Scientist: Two sequences are on the table, and the first is the target, molybdopterin-guanine dinucleotide biosynthesis protein A from Chloroflexales, possibly only one domain of it.
Target: MFARVQSVEPSDGQRVRVVFTTGEEREIDLSPYIATGPIFALVRTDPAFFRTVFVDGGTVAWPNGADIDPDVLYHGRTPPWAEATLYTEESRSR
The binder is a nanobody, and this starting version is the first reference.
Starting binder: QVQLVESGGGLVQAGGSLRLSCAASGYTESILAMGWFRQAPGKEREGVAAMLSEDGKTLYADSVKGRFTISRDKGKNTVYLQMDSLKPEDTATYYCAAVLVTSGGQNTAQWGQGTQVTVSS

Predicted complex (target, then binder):
Amino acid sequence: MFARVQSVEPSDGQRVRVVFTTGEEREIDLSPYIATGPIFALVRTDPAFFRTVFVDGGTVAWPNGADIDPDVLYHGRTPPWAEATLYTEESRSR
Amino acid sequence: QVQLVESGGGLVQAGGSLRLSCAASGYTESILAMGWFRQAPGKEREGVAAMLSEDGKTLYADSVKGRFTISRDKGKNTVYLQMDSLKPEDTATYYCAAVLVTSGGQNTAQWGQGTQVTVSS
């Protein structure tokens, strides 16, 4: 794991402002990462629950145990399913 | 800025019950949620139950749903975890956690020291 989240602040909608251990600060739209899966249901449907987001061991996490891998946040701006227009490794070259 | 004190752990036979308590003190108006996590030896820490401060909404892990109940004494900033129908698989160190908002708007977690729950068969 190359990056970890140092701090998280909920922003408007389903966005967060994170500071990585690299010192880099970003505002990230989490909607692609929470769009599916039963564990994320309340994260995506309940704004009060979304805003309970916190840092757990360098991950972005919620009190029900849902979490997002910090490497996905740090490196990935496009979820894999949004990049799957081709089934070759060329989709990875980005 | 917030301190959490857990109590209520112990040794119990399978099928038995325990009630955990977590009392919050300090700057408790910053608390957005309180809840319980657990960690068994060699396993990842997992969420068990949580309660949102704003509306009292509760959340449970599937593995404990119907057996555990989280509740709150609003006047004392204390949350409870009533654990019924306990199984050996529930054996773990249980940690109270609070999600806090800082004056800068960032969220952080405060953790209790943990209390051991051991369920014998």
Where do they meet?

Colleague: On the target, the site takes in the strand residues S7 to P10, the stretch from D46 through F54, then L42, D56 and the loop residues P63 and N64. On the binder, all three CDRs contribute, plus framework residues F37 and R45. R45 pairs with the target's D56, and K57 with its D46. Binder numbers simply count along the chain. Everything here, poses and rankings alike, comes from structure prediction; nobody has measured binding.

Scientist: The first candidate carries A33L/L52N/N107Q, one substitution in each CDR. How does it do?

Colleague: It is predicted to bind worse, so the reference stays. In the reference, A33 touches T52, L52 lies against A48 and F49, and N107 does the most: its backbone bonds to the backbone of V8, its side chain hydrogen-bonds to the backbones of R51 and V53, and it also touches P10, V53 and F54. The candidate's pose is too uncertain to show what replaces these. Polar N52 may suit nonpolar A48 and F49 less well, but the three changes can't be separated.

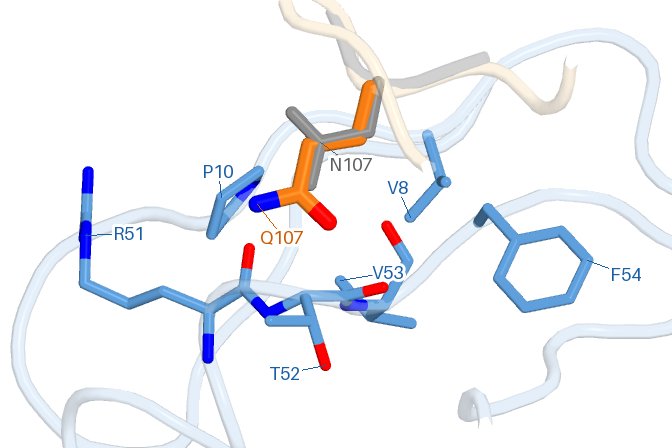
N107Q laid onto the earlier design's pose, near V8, P10, R51, T52, V53 and F54, with the old side chain gray, the new one orange and the target's residues blue. Here and below, any dashes link polar atoms that lie close in one sampled model; the text counts only contacts that most of the models share.

Scientist: Next, G104L/Q106R/N107L, all in CDR3, on the same reference?

Colleague: Predicted binding is weaker, and nothing is carried forward. G104 only grazes E9 and Q106 rests on S7, while N107 holds the bonds just described. Leucine has no side-chain group to hydrogen-bond with R51 and V53, which may be part of the loss. The new contacts can't be read reliably, and the group doesn't show which change matters most.

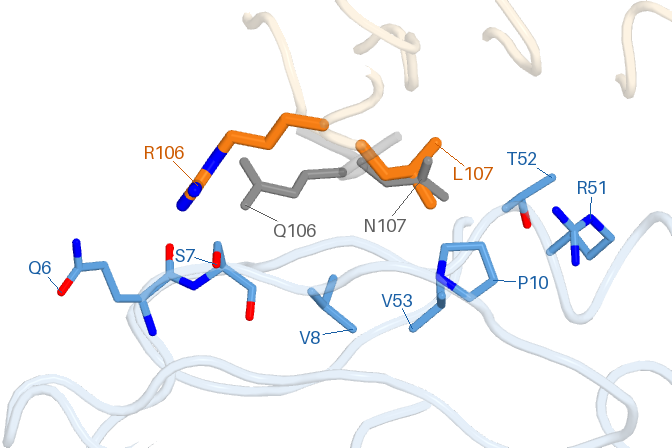
N107L and Q106R laid onto the earlier design's pose, near S7, V8, P10, R51 and V53.

Scientist: And E54F alone, in CDR2?

Colleague: This one ranks worse, and the reference stands. E54 has only a marginal contact with A48, so there is little to lose there, and the model gives no dependable position for F54. The contacts don't explain the result.

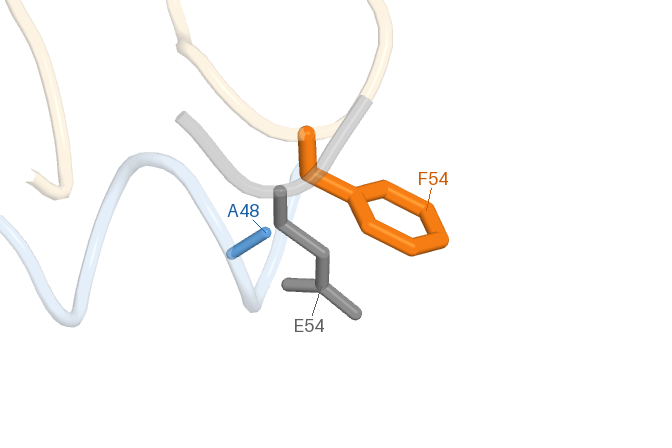
E54F beside the target's A48.

Scientist: What about L52Y, also in CDR2?

Colleague: The substitution is expected to reduce affinity, so L52 remains. That leucine sits against A48 and F49, a small and a large nonpolar side chain. Tyrosine is bulkier and carries a hydroxyl, so it may fit less well, though its predicted placement is unreliable.

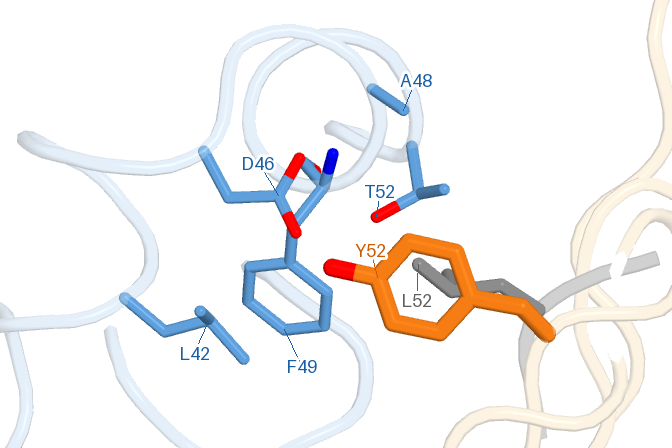
L52Y near L42, D46, A48, F49 and T52.

Scientist: Q106T, in CDR3?

Colleague: It ranks about level with the reference, which is therefore kept. Q106 touches S7; T106 touches neighboring V8 instead. One modest contact replaces another, which may be why little changes.

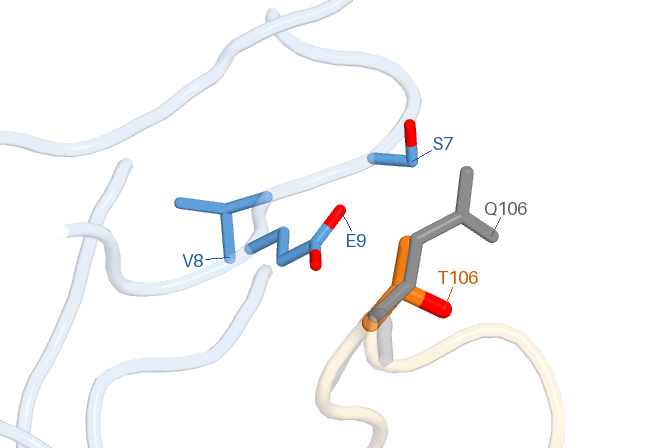
Q106T near S7, V8 and E9.

Scientist: Now A50N/G104Q/Q106S, one substitution in CDR2 and two in CDR3?

Colleague: That candidate is predicted to bind better and becomes the reference. A50 merely rests on P63; N50 keeps that contact and its side chain also hydrogen-bonds to P63's backbone. Q104 finds no steady partner, and S106 only skims S7, V8 and E9. The new bond may help, since asparagine has a polar amide that alanine lacks, but no candidate tests N50 by itself.

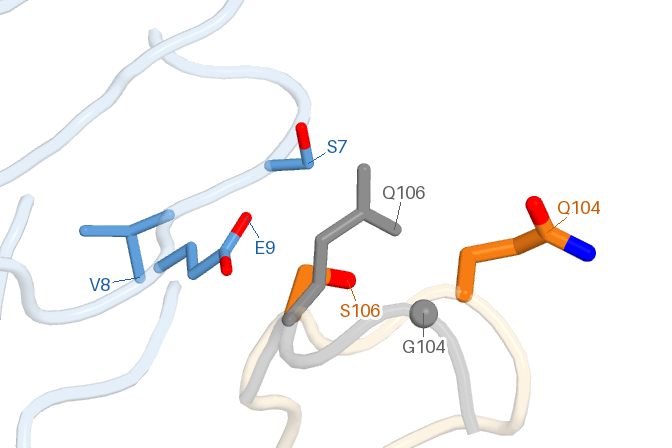
Q106S and G104Q near S7, V8 and E9.

Scientist: On that new reference, A33L alone, in CDR1?

Colleague: Predicted binding is stronger, so L33 is carried forward. A33 has only slight contact with T52 and P63, whereas L33 sits firmly against both. Its larger nonpolar side chain probably accounts for that. There is a cost: N50's hydrogen bond to P63 and N107's contact with F54 are no longer seen.

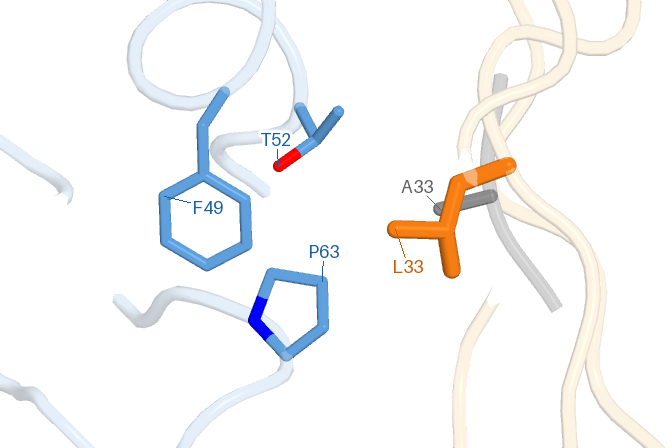
A33L near F49, T52 and P63.

Scientist: Back to position 52, with L52K?

Colleague: It ranks far worse, and L52 stays. In this reference the leucine lightly touches A48, F49 and T52. Lysine brings a positive charge to a mostly nonpolar patch, a likely mismatch, and no trustworthy contacts emerge for it.

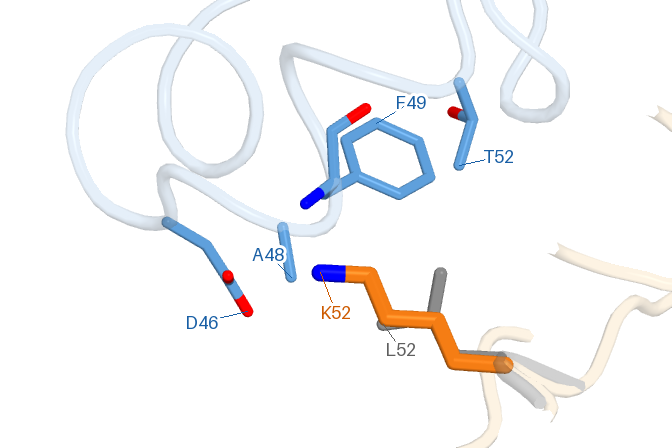
L52K laid onto the earlier design's pose, near D46, A48, F49 and T52.

Scientist: And L52T, which is uncharged?

Colleague: It is also predicted to weaken binding greatly, and the reference is unchanged. Threonine is shorter and more polar than leucine, so it probably covers A48 and F49 less well. The model can't place it with confidence.

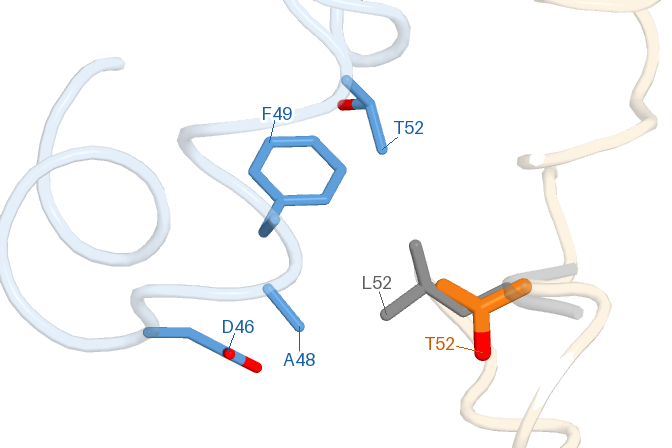
L52T near D46, A48, F49 and T52.

Scientist: Then L32V/L33F/N50K, two substitutions in CDR1 and one in CDR2?

Colleague: Much weaker binding is predicted, and none of the three is kept. L32 rests on T52, L33 on T52 and P63, and N50 brushes P63. The replacements have no reliable pose. Changes in size and charge arrive together here, so the loss can't be assigned to any one of them.

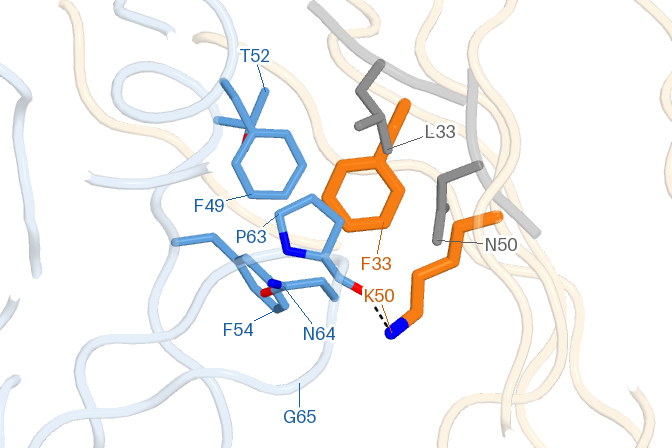
L33F and N50K near F49, T52, F54, P63 and N64.

Scientist: L59D, at the far end of CDR2?

Colleague: It is predicted to strengthen binding, and D59 joins the reference. L59 touches both L42 and F49; D59 keeps only L42, while L33 now reaches F49. That shift may compensate for the lost contact, but the contacts don't really explain why a charged aspartate ranks above leucine here.

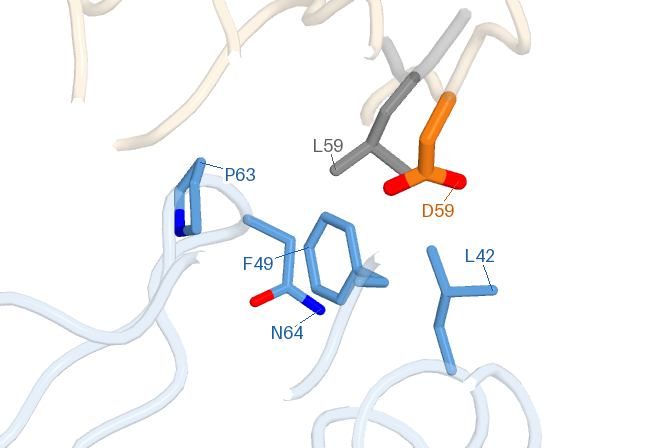
L59D near L42, F49, P63 and N64.

Scientist: With D59 in place, G105K/S106R/T108S in CDR3?

Colleague: The trio ranks far worse, so the reference holds. All three original residues make only faint contacts: G105 with E9, S106 with S7, V8 and E9, and T108 with F54. Two added positive charges near E9 might be expected to help, so simple charge attraction doesn't account for the result. The pose is too unsure to say more.

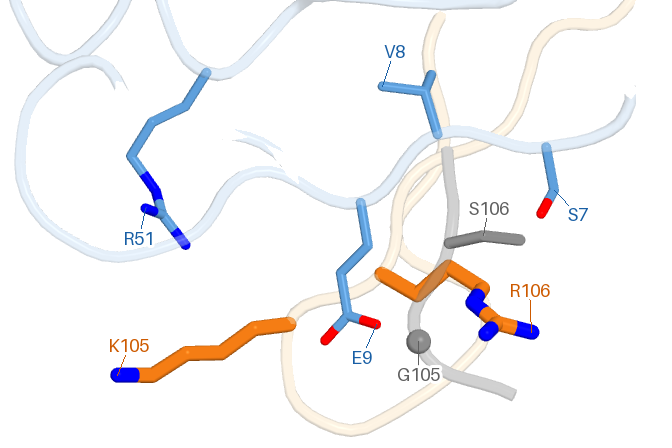
S106R and G105K laid onto the earlier design's pose, near S7, V8, E9 and R51.

Scientist: N50A/Q104V/N107P, across CDR2 and CDR3?

Colleague: Affinity is expected to drop sharply, and all three are dropped. N50 sits on P63, Q104 grazes E9, and N107 still bonds to V8, R51 and V53 and touches P10. Proline has no side-chain amide to bond with R51 and V53, a plausible source of trouble, but this group alone can't prove it.

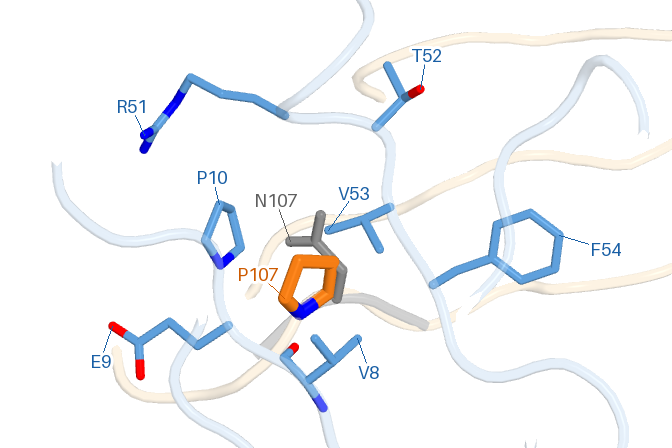
N107P laid onto the earlier design's pose, near V8, P10, R51, V53 and F54.

Scientist: So what does N107P do by itself?

Colleague: On its own, it is still predicted to bind far worse, and N107 stays. This isolates the position: proline here is enough for a large predicted loss. It lacks both asparagine's side-chain amide and a backbone N–H, so the bonds to V8, R51 and V53 are probably disrupted, although no confident pose shows it directly.

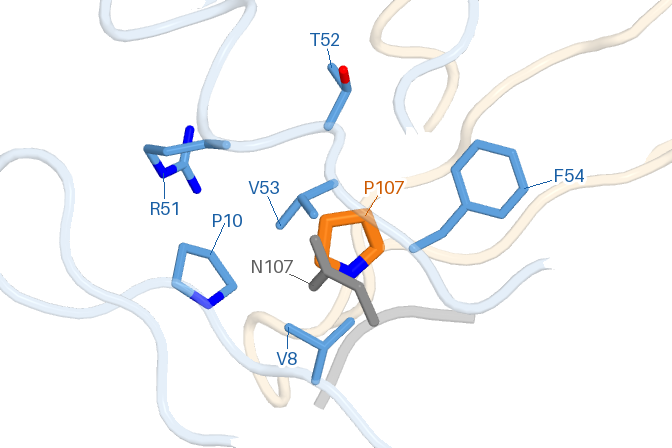
N107P near V8, P10, R51, T52, V53 and F54.

Scientist: S106K, also alone?

Colleague: Predicted binding is weaker, so S106 is retained. That is surprising, because K106 appears to gain: it rests on S7 and forms a salt bridge with E9, where S106 has only faint contacts with S7, V8 and E9. The listed contacts don't explain the loss.

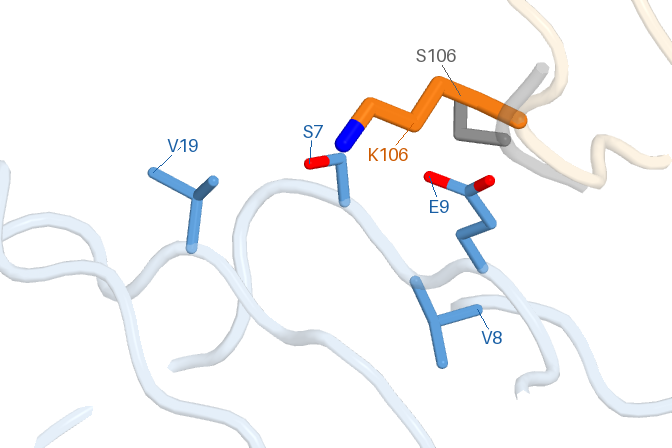
S106K near S7, V8, E9 and V19.

Scientist: L32E, in CDR1?

Colleague: It ranks worse, and L32 remains. The leucine sits against T52, while E32 has no steady contact with the target. Glutamate's charge probably makes it a poorer fit for that packing role.

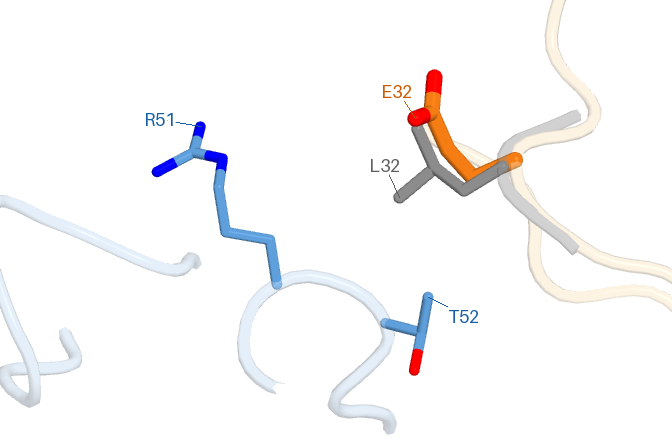
L32E near R51 and T52.

Scientist: And N50G/L52P/D59S, all in CDR2?

Colleague: This is predicted to weaken binding severely, and the reference is unchanged. N50 touches P63, L52 touches A48 and D59 touches L42; the replacements can't be placed dependably. Glycine, with no side chain, can't restore N50's contact, but the shares of the three changes remain unknown.

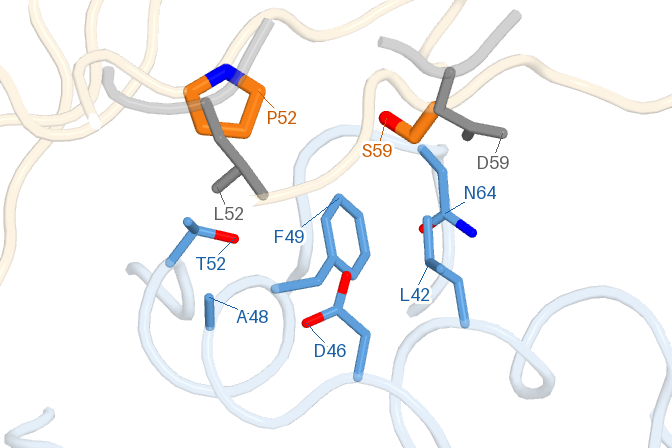
D59S and L52P near L42, D46, A48, F49 and T52.

Scientist: Which design stands at the end?

Colleague: The one carrying A33L/A50N/L59D/G104Q/Q106S. It is predicted to bind far better than the starting nanobody, with moderate confidence in its interface.
Final binder: QVQLVESGGGLVQAGGSLRLSCAASGYTESILLMGWFRQAPGKEREGVANMLSEDGKTDYADSVKGRFTISRDKGKNTVYLQMDSLKPEDTATYYCAAVLVTSQGSNTAQWGQGTQVTVSS

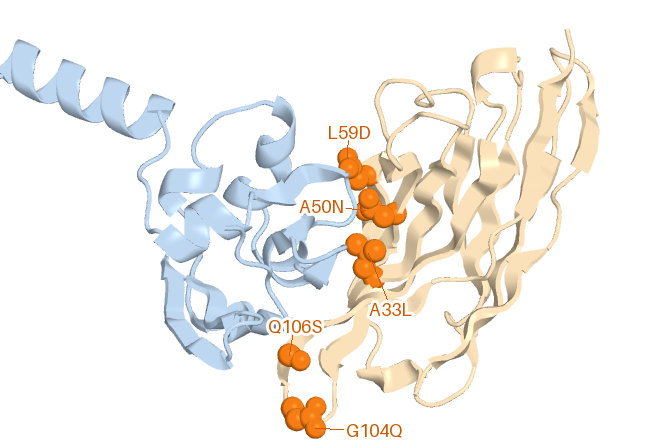
The whole final complex, with the target pale blue, the binder pale orange and the side chains that differ from the start shown as orange spheres.

Scientist: What does this target want from a binder, then?

Colleague: The predictions favor nonpolar side chains against the A48 to T52 stretch. Leucine at 52 is the clearest case: tyrosine, lysine and threonine each rank worse alone, and the groups containing asparagine or proline there also fail. Leucine suits 33 better than alanine, and at 32 it outranks glutamate. Valine at 32 and phenylalanine at 33 appear only together, in a failed group.

N107 is the polar anchor, bonding to the backbones of V8, R51 and V53. Proline there is costly alone; glutamine and leucine appear only in losing groups, so the case against them is weaker.

At 50, asparagine beside P63 arrives in a winning group, so its own value is unproven. At 59, aspartate is favored over leucine for reasons the contacts leave open. At 106, a small serine or threonine seems tolerable, but lysine isn't favored despite its salt bridge to E9. Phenylalanine at 54 is also best avoided.

R45 with D56, K57 with D46, and the packing of V99 and A109 on F54 look worth keeping, though none of those binder positions is tested. The broader lesson is that an added contact doesn't guarantee a better predicted binder.